How does a protein get a grip on a patch of leucines and aromatic rings, where there is no charged side chain to pair with and much of the polar chemistry belongs to the backbone? That was the problem facing a nanobody at this site, a loop and its neighbouring helices in a bacterial DUF3307 domain-containing protein.

The target had this sequence: MHWIYAHFIGDYIIQNDWMANNKKSSPWPAMVHALVYLIPFLFCPLTWWQILFIGLQHYIQDRSSFVHQFLLLKGSAKFASAPYAPWSLILTDNIFHILWIALVASSTGY

The nanobody started as: DVQLQASGGGSVQAGGSLRLSCVASQNLDDFYHLGWYRQVPGSQRERVALITLGLIEYAGSVEGRFTISRDNAKNSIYLQMNNLKPEDSAVYYCRAIGPGDYWGQGTQVTVSS

The predicted pose of the binder on its target:
């Protein structure tokens, strides 16, 4: 399975409202989400360390306000606000997860 | 360091059979992904057969003809190839993924008409 499919299964198919709405306010929903997010990645040709780094980054980003802060700091305050929010934040969040996985996955051959 | 030694390749006529073996230098339970890949010169390596956490997958072109298996006592994975076709001619590589991503050195399979 290509890892791009694993990312979308983990973030959209497996994630529920409890995980999505509570992951910034509590470490437990964020940890549960990160762990179940990784399940489809077991079917990708990735090492344990690659899977660990994917899960760790996903947890850290989901617990933080990094995506919103990034948009403000780069001068995209309008894009981070209505009517573009919340889809603008969701899109930017996905792009950062995808870029990280692409970087991590590029460190192994094939 | 993990070493994988692939063997069992050779020349066979179409419709024949071969059994490939791959011996790992450590226990197969250290790996959650085990499999066989093949490469024709000038092409990318393609998936042939995988074992992921006990679940087996085959490429559509080999399903029903090839069988992957493992023997933990011998630290070995096998590929039984039946009803071989000229298009199955390639270098076959075993792969093990766990703490790292490890490849065997390959074994040539040649199927003549």
């Amino acid at each position: 399975m290509h890892w791009i499919y694993a990312h979308f299964i983990g973030d959209y198919i497996i994630q529920n409202d409890w995980m999505a709405n509570n992951k910034k306010s509590s470490p437990w929903p964020a940890m549960v989400h990160a762990l179940v997010y990784l399940i489809p990645f077991l079917f990708c040709p990735l090492t344990w360390w690659q899977i660990l780094f994917i899960g760790l980054q996903h947890y850290i980003q989901d617990r933080s306000s990094f995506v919103h802060q990034f948009l403000l700091l780069k001068g995209s305050a309008k894009f981070a606000s209505a009517p573009y929010a919340p889809w603008s934040l969701i899109l930017t969040d996905n792009i950062f997860h995808i870029l990280w996985i692409a970087l991590v996955a590029s460190s192994t051959g094939y | 360091d993990v070493q994988l030694q692939a063997s069992g390749g050779g020349s066979v006529q179409a419709g024949g059979s071969l059994r490939l073996s791959c011996v790992a230098s450590q226990n197969l339970d250290d790996f959650y992904h085990l499999g066989w890949y093949r490469q024709v010169p000038g092409s990318q390596r393609e998936r042939v057969a995988l074992i992921t956490l006990g679940l087996i997958e085959y490429a559509g072109s080999v399903e029903g003809r090839f069988t992957i298996s493992r023997d933990n006592a011998k630290n070995s994975i096998y590929l039984q190839m039946n009803n071989l076709k000229p298009e199955d001619s390639a270098v076959y590589y075993c792969r093990a993924i766990g703490p790292g991503d490890y490849w065997g050195q390959g074994t040539q399979v040649t199927v003549s008409s």

Numbering runs sequentially along each chain, rather than by an antibody scheme. Every structure was computed, and every effect on binding was estimated from those models, not measured.

At the start, the binder's Tyr32 in CDR1 hydrogen-bonded to the target loop, while Thr52, Leu53 and Leu55 in CDR2 covered target Leu42 and Phe43. CDR3 stretched from target Trp48 to Tyr110. Each design was compared with its parent, the best sequence up to that point.

The first design combined T52S and I97Y, and came out far behind in the prediction. The threonine had rested on target Phe43, and the isoleucine on Pro45 and Thr47. A ring may have been too bulky at position 97, but the model could not place this design reliably.

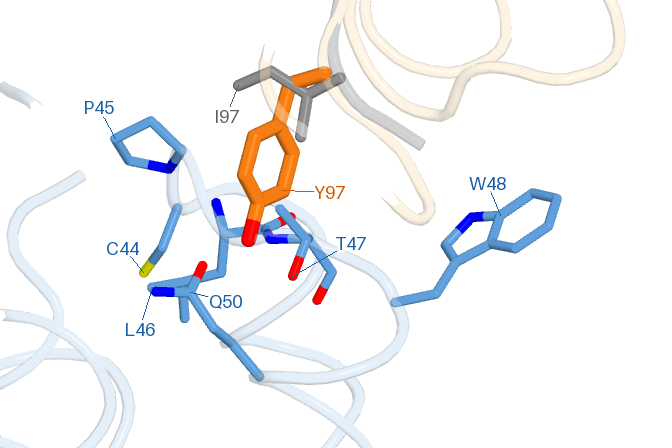
I97Y is laid onto the parent's pose near target Pro45 and Thr47, with the old side chain gray, the new one orange and target residues blue. These views use one predicted model apiece and draw its polar contacts as dashes; only those that persist from model to model count as bonds in the text.

With R95L and I97F, predicted affinity fell steeply. Leucine could not supply the arginine's hydrogen bond to the backbone of target Gly109, and position 97 again carried a ring. No trustworthy pose emerged to show which mattered.

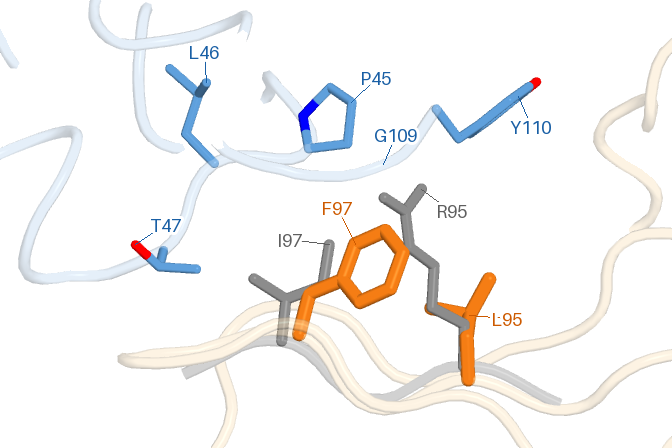
I97F and R95L are laid onto the parent's pose beside target Pro45, Thr47, Gly109 and Tyr110.

Next came D30W and Y32R, and the modelled interaction got stronger. Tyrosine had hydrogen-bonded to the backbone of target Cys44 and Leu46; arginine kept those bonds and added one to Leu42, though it gave up packing on Trp48. A guanidinium group can donate to several carbonyls at once, which plausibly suited this loop. Position 30 only grazed target Trp48, before and after. Elsewhere, binder Leu53 gained target Phe43, and binder Arg95 bonded to the backbone of target Thr108. This design became the parent.

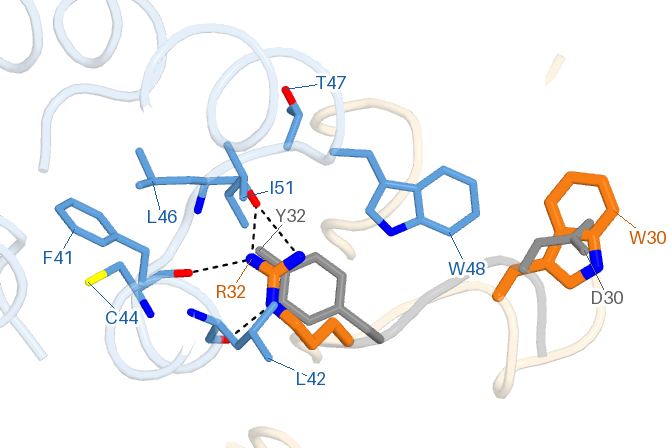
Y32R and D30W are shown with target Leu42, Cys44, Leu46 and Trp48.

R32Y, I97V and P99D together were predicted to weaken binding. They removed the arginine, shortened the side chain lying along target Pro45 to Thr47, and put a charge where proline had met target Trp48. Any of these could have hurt, and the new pose was uncertain.

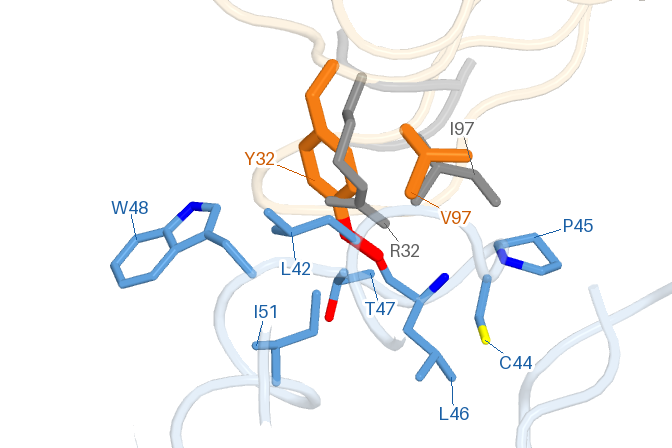
R32Y and I97V appear against target Leu42 and Cys44 through Trp48.

A design carrying R32V, R95Y and G98Y was expected to be a much weaker binder. All the replaced residues had hydrogen-bonded to target backbone, the glycine through its own main chain to Trp48. Disturbing them together may explain why no convincing complex formed.

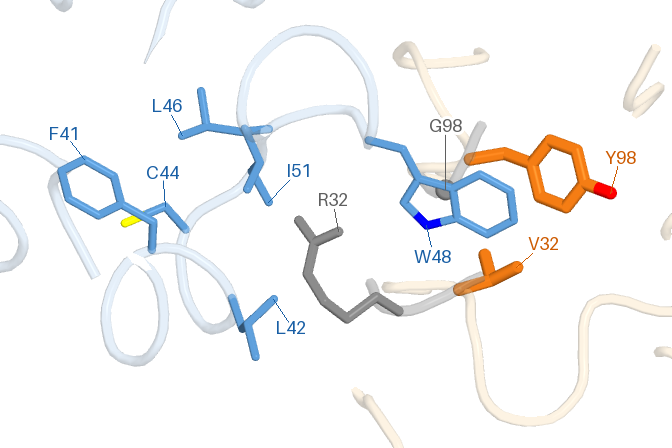
R32V and G98Y are laid onto the parent's pose near target Leu42, Leu46 and Trp48.

L53R with G98V also came out far behind in the prediction. There was no dependable pose, but a charge seemed ill suited to target Leu42 and Phe43, where the leucine had sat, and valine may have crowded the backbone pairing with Trp48.

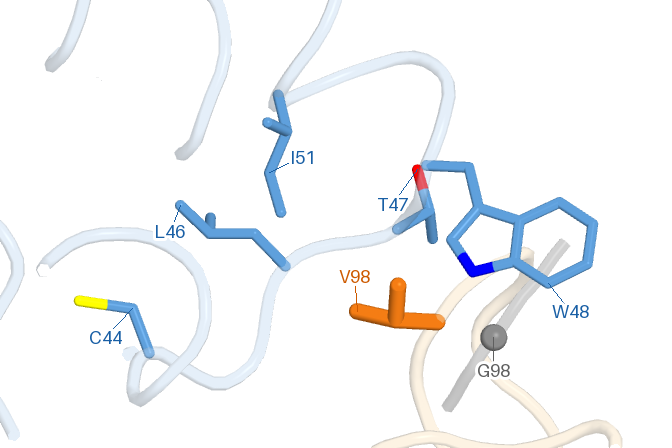
G98V is laid onto the parent's pose beside target Leu46, Thr47 and Trp48.

For L53F and D101S, predicted affinity fell. The leucine had packed against target Leu42 and Phe43, whereas the aspartate had merely brushed Thr47, Ser107 and Thr108. With the new placement unresolved, the contacts did not explain the loss.

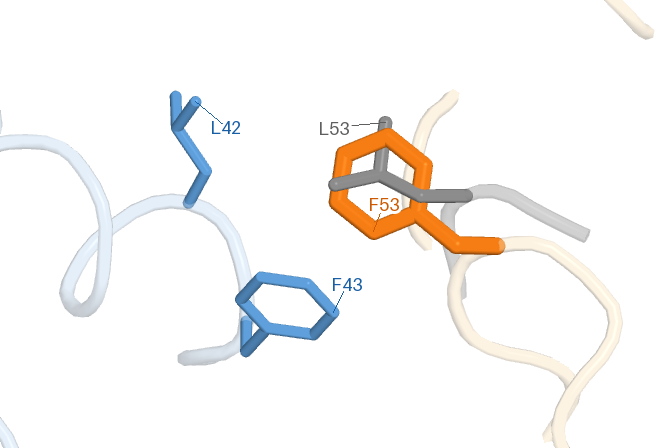
L53F is shown with target Leu42 and Phe43.

W30L and I97L left the modelled interaction about the same. Position 30 stayed peripheral, and binder Leu97 kept target Pro45 and Leu46 but let go of Thr47. Binder His33 gained hydrogen bonds to the target backbone and packing on Phe43, perhaps offsetting the loss of binder Tyr37's contact with target Tyr110 and binder Arg95's bond to target Thr108. Neither substitution was kept.

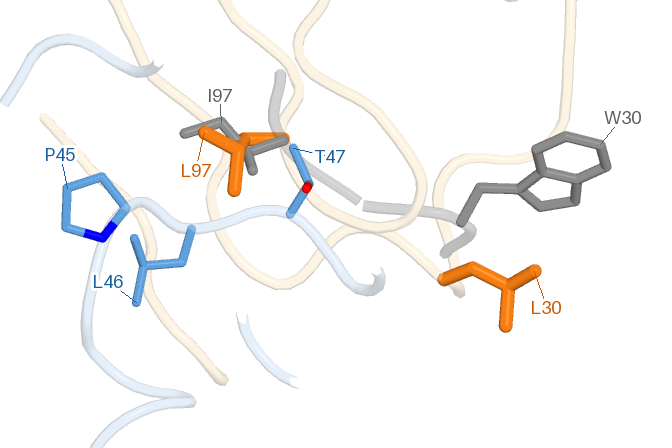
I97L and W30L are shown with target Pro45, Leu46 and Thr47.

Pairing L53F with R95Y was predicted to weaken binding greatly. The arginine had bonded to target Thr108 and leaned on Tyr110, a combination that a rigid ring might not manage. Without a settled pose, the phenylalanine's share was unknown.

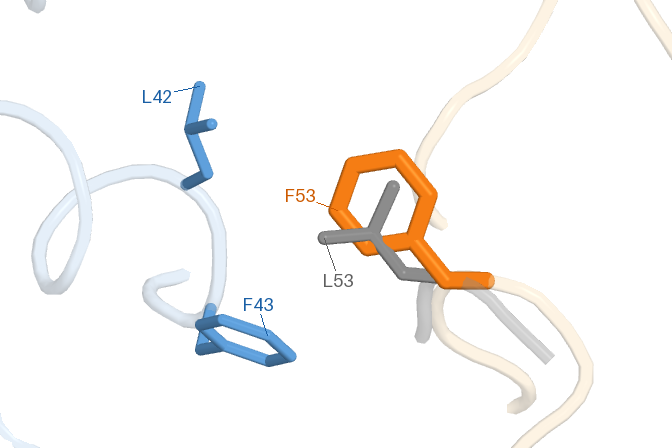
L53F appears beside target Leu42 and Phe43.

With L53W and G98L, the modelled interaction got weaker. One enlarged the residue facing target Leu42 and Phe43; the other added a side chain where the binder's backbone met target Trp48. Crowding was plausible, although the geometry remained in doubt.

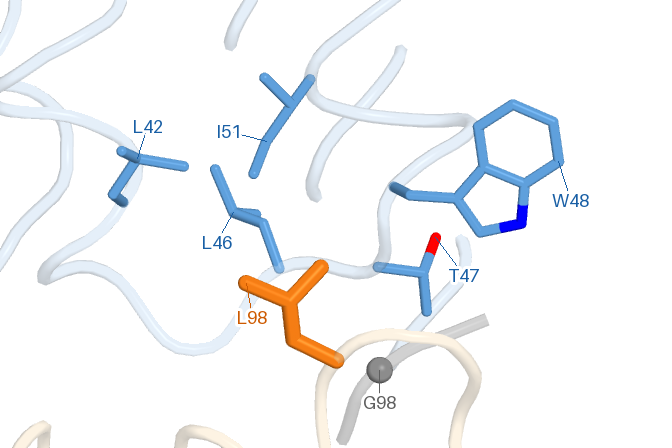
G98L is shown near target Leu46, Thr47, Trp48 and Ile51.

R32Y, T52Y and G98Y sent predicted affinity sharply down. This design found no reliable placement. It had lost both the arginine that bonded to the target loop and the glycine beside target Trp48, so it said little about tyrosine facing target Phe43.

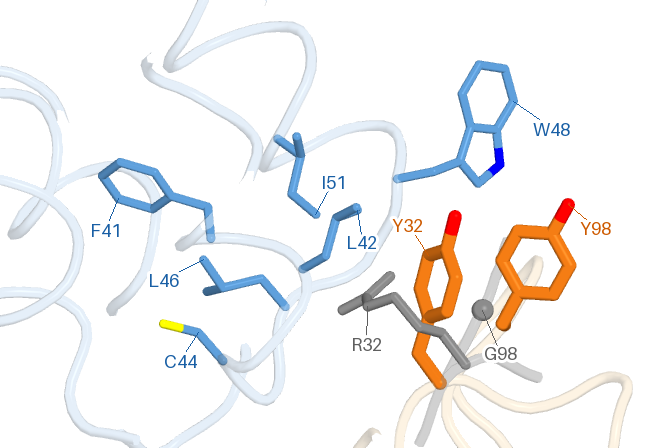
R32Y and G98Y are shown with target Leu42, Cys44, Leu46 and Trp48.

The design with W30M and R95E came out behind in the prediction. Neither new residue held a lasting contact. The tryptophan had little to lose, so the likelier cause was glutamate, which could not donate the arginine's hydrogen bond to target Thr108 and did not pack against Tyr110.

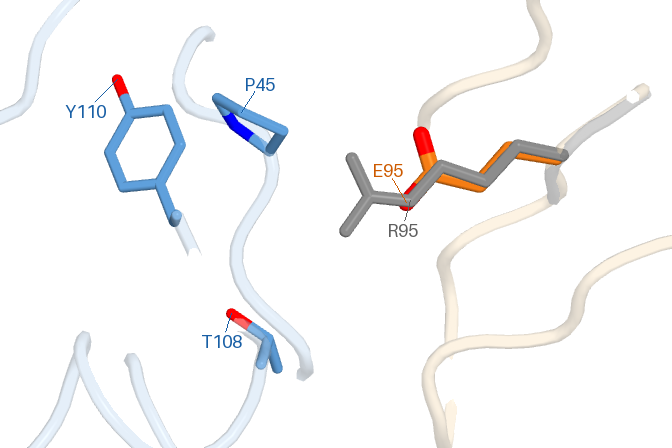
R95E appears with target Pro45, Thr108 and Tyr110.

R32Y with P99R was expected to give a weaker binder. Arg99 reached target Trp49 as well as Trp48, but binder Tyr32, despite touching target Ile51, lost the backbone bonds to Leu42 and Cys44. Binder Leu53, Arg95 and Ile97 also shed contacts, suggesting that Arg32 had helped seat the whole nanobody.

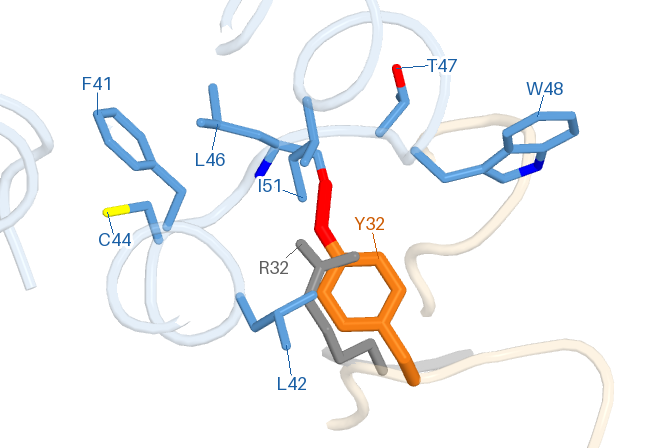
R32Y is shown against target Leu42, Cys44, Leu46 and Ile51.

After T52S and P99L, predicted affinity was essentially unchanged. Serine only skimmed target Phe43, where threonine had packed, and leucine met target Trp48 just as proline had. Binder Arg32 picked up that tryptophan too, but the parent stayed.

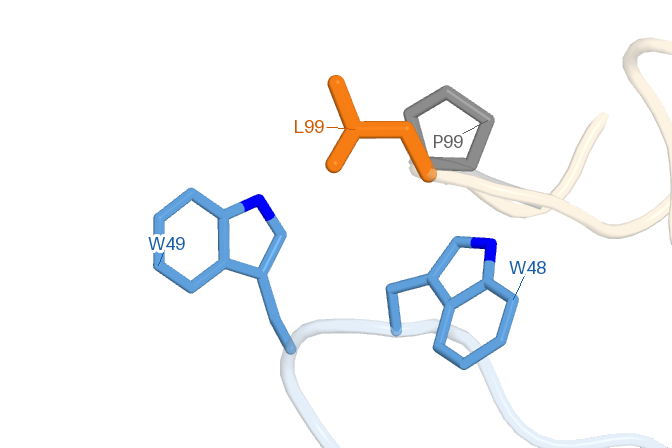
P99L is shown with target Trp48 and Trp49.

At the same positions, T52Y and P99W were predicted to strengthen binding. Tyrosine kept the contact with target Phe43, while tryptophan spread beyond target Trp48 to Trp49 and Leu52. Its broad indole probably suited that hydrophobic helix face, although neither substitution was tested alone. Binder Arg32 also gained packing on target Trp48 and Ile51, and binder His33 bonded to the backbone of target Cys44. Both substitutions went into the new parent.

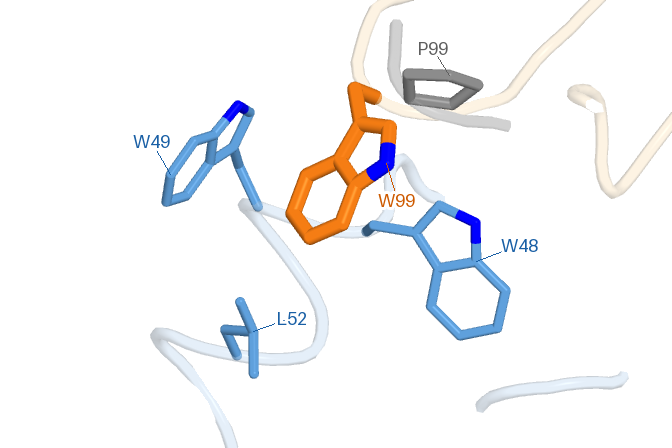
P99W is shown with target Trp48, Trp49 and Leu52.

R95Y and W99Y made the modelled interaction much weaker. Binder Tyr99 held target Trp48 and Trp49, even adding a hydrogen bond, but no longer reached Leu52. Binder Tyr95 made no consistent contact. Since the arginine had touched the target only lightly in this parent, the contacts explained the size of the drop poorly.

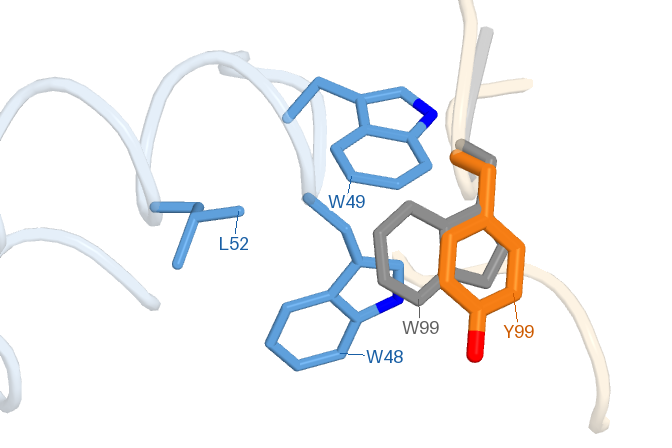
W99Y appears beside target Trp48, Trp49 and Leu52.

With H33F, L53F and L55G, predicted affinity rose. Position 33 traded its hydrogen bond for wider packing across target Phe43, Cys44 and Pro45. Binder Phe53 kept target Leu42 and Phe43, and glycine gave up only a glancing contact with Phe43. Better hydrophobic coverage was a reasonable explanation, but L53F had also appeared in losing designs, so the credit belonged to the set. All three were carried forward.

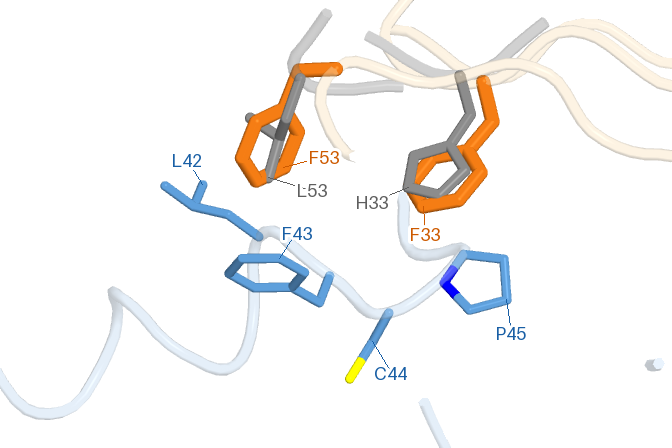
H33F and L53F are shown against target Leu42 through Pro45.

I97V with D101K came out behind in the prediction. Valine retained only target Thr47, losing Pro45 and Leu46. Lysine lay against target Thr47 and Tyr110 instead of Thr108, and binder Arg95 lost its bond to target Thr108, possibly displaced by the nearby positive charge.

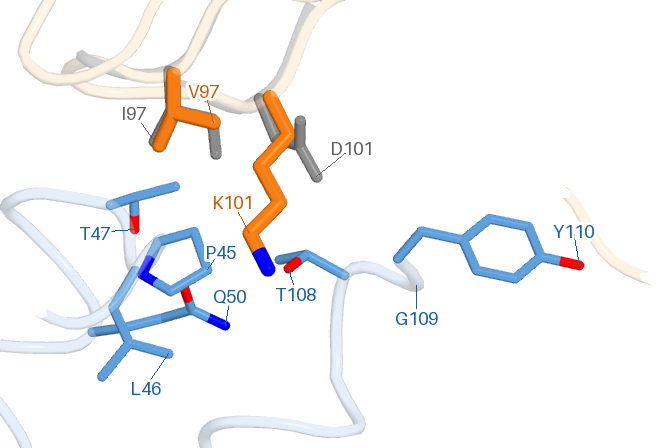
D101K and I97V are shown with target Pro45, Thr47, Thr108 and Tyr110.

The best design overall therefore carried D30W, Y32R, H33F, T52Y, L53F, L55G and P99W. It was expected to be a far stronger binder than the starting nanobody, though its interface was modelled with only moderate confidence.

Its sequence was: DVQLQASGGGSVQAGGSLRLSCVASQNLDWFRFLGWYRQVPGSQRERVALIYFGGIEYAGSVEGRFTISRDNAKNSIYLQMNNLKPEDSAVYYCRAIGWGDYWGQGTQVTVSS

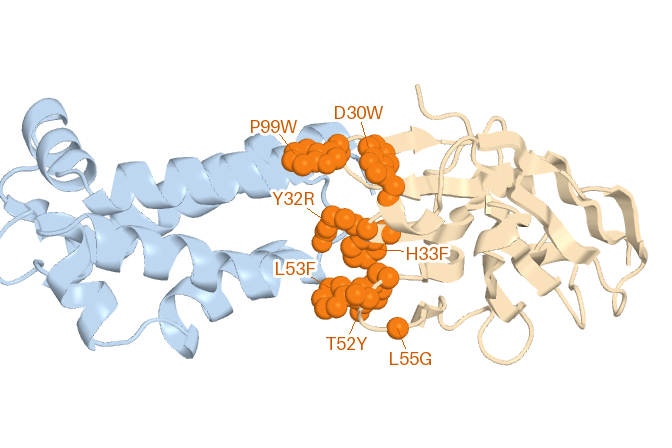
The final complex shows the target in pale blue and the binder in pale orange, with side chains that differ from the start as orange spheres.

So what did this target want? The predictions favored hydrogen bonds to its backbone, surrounded by hydrophobic packing. On the binder, that meant arginine at 32 for target Leu42, Cys44 and Leu46, arginine at 95 for target Thr108, and glycine at 98 against target Trp48. Around these, they favored phenylalanines at 33 and 53 over target Phe43, isoleucine or leucine at 97 along the loop, and tryptophan at 99 on the target's tryptophans. Binder positions 30 and 55 ended up with little contact. Because substitutions always came in groups, the warnings are inferences too: the predictions went against replacing Arg32 or Arg95, adding a side chain at 98, putting a ring or a shorter valine at 97, and placing a positive charge at 53.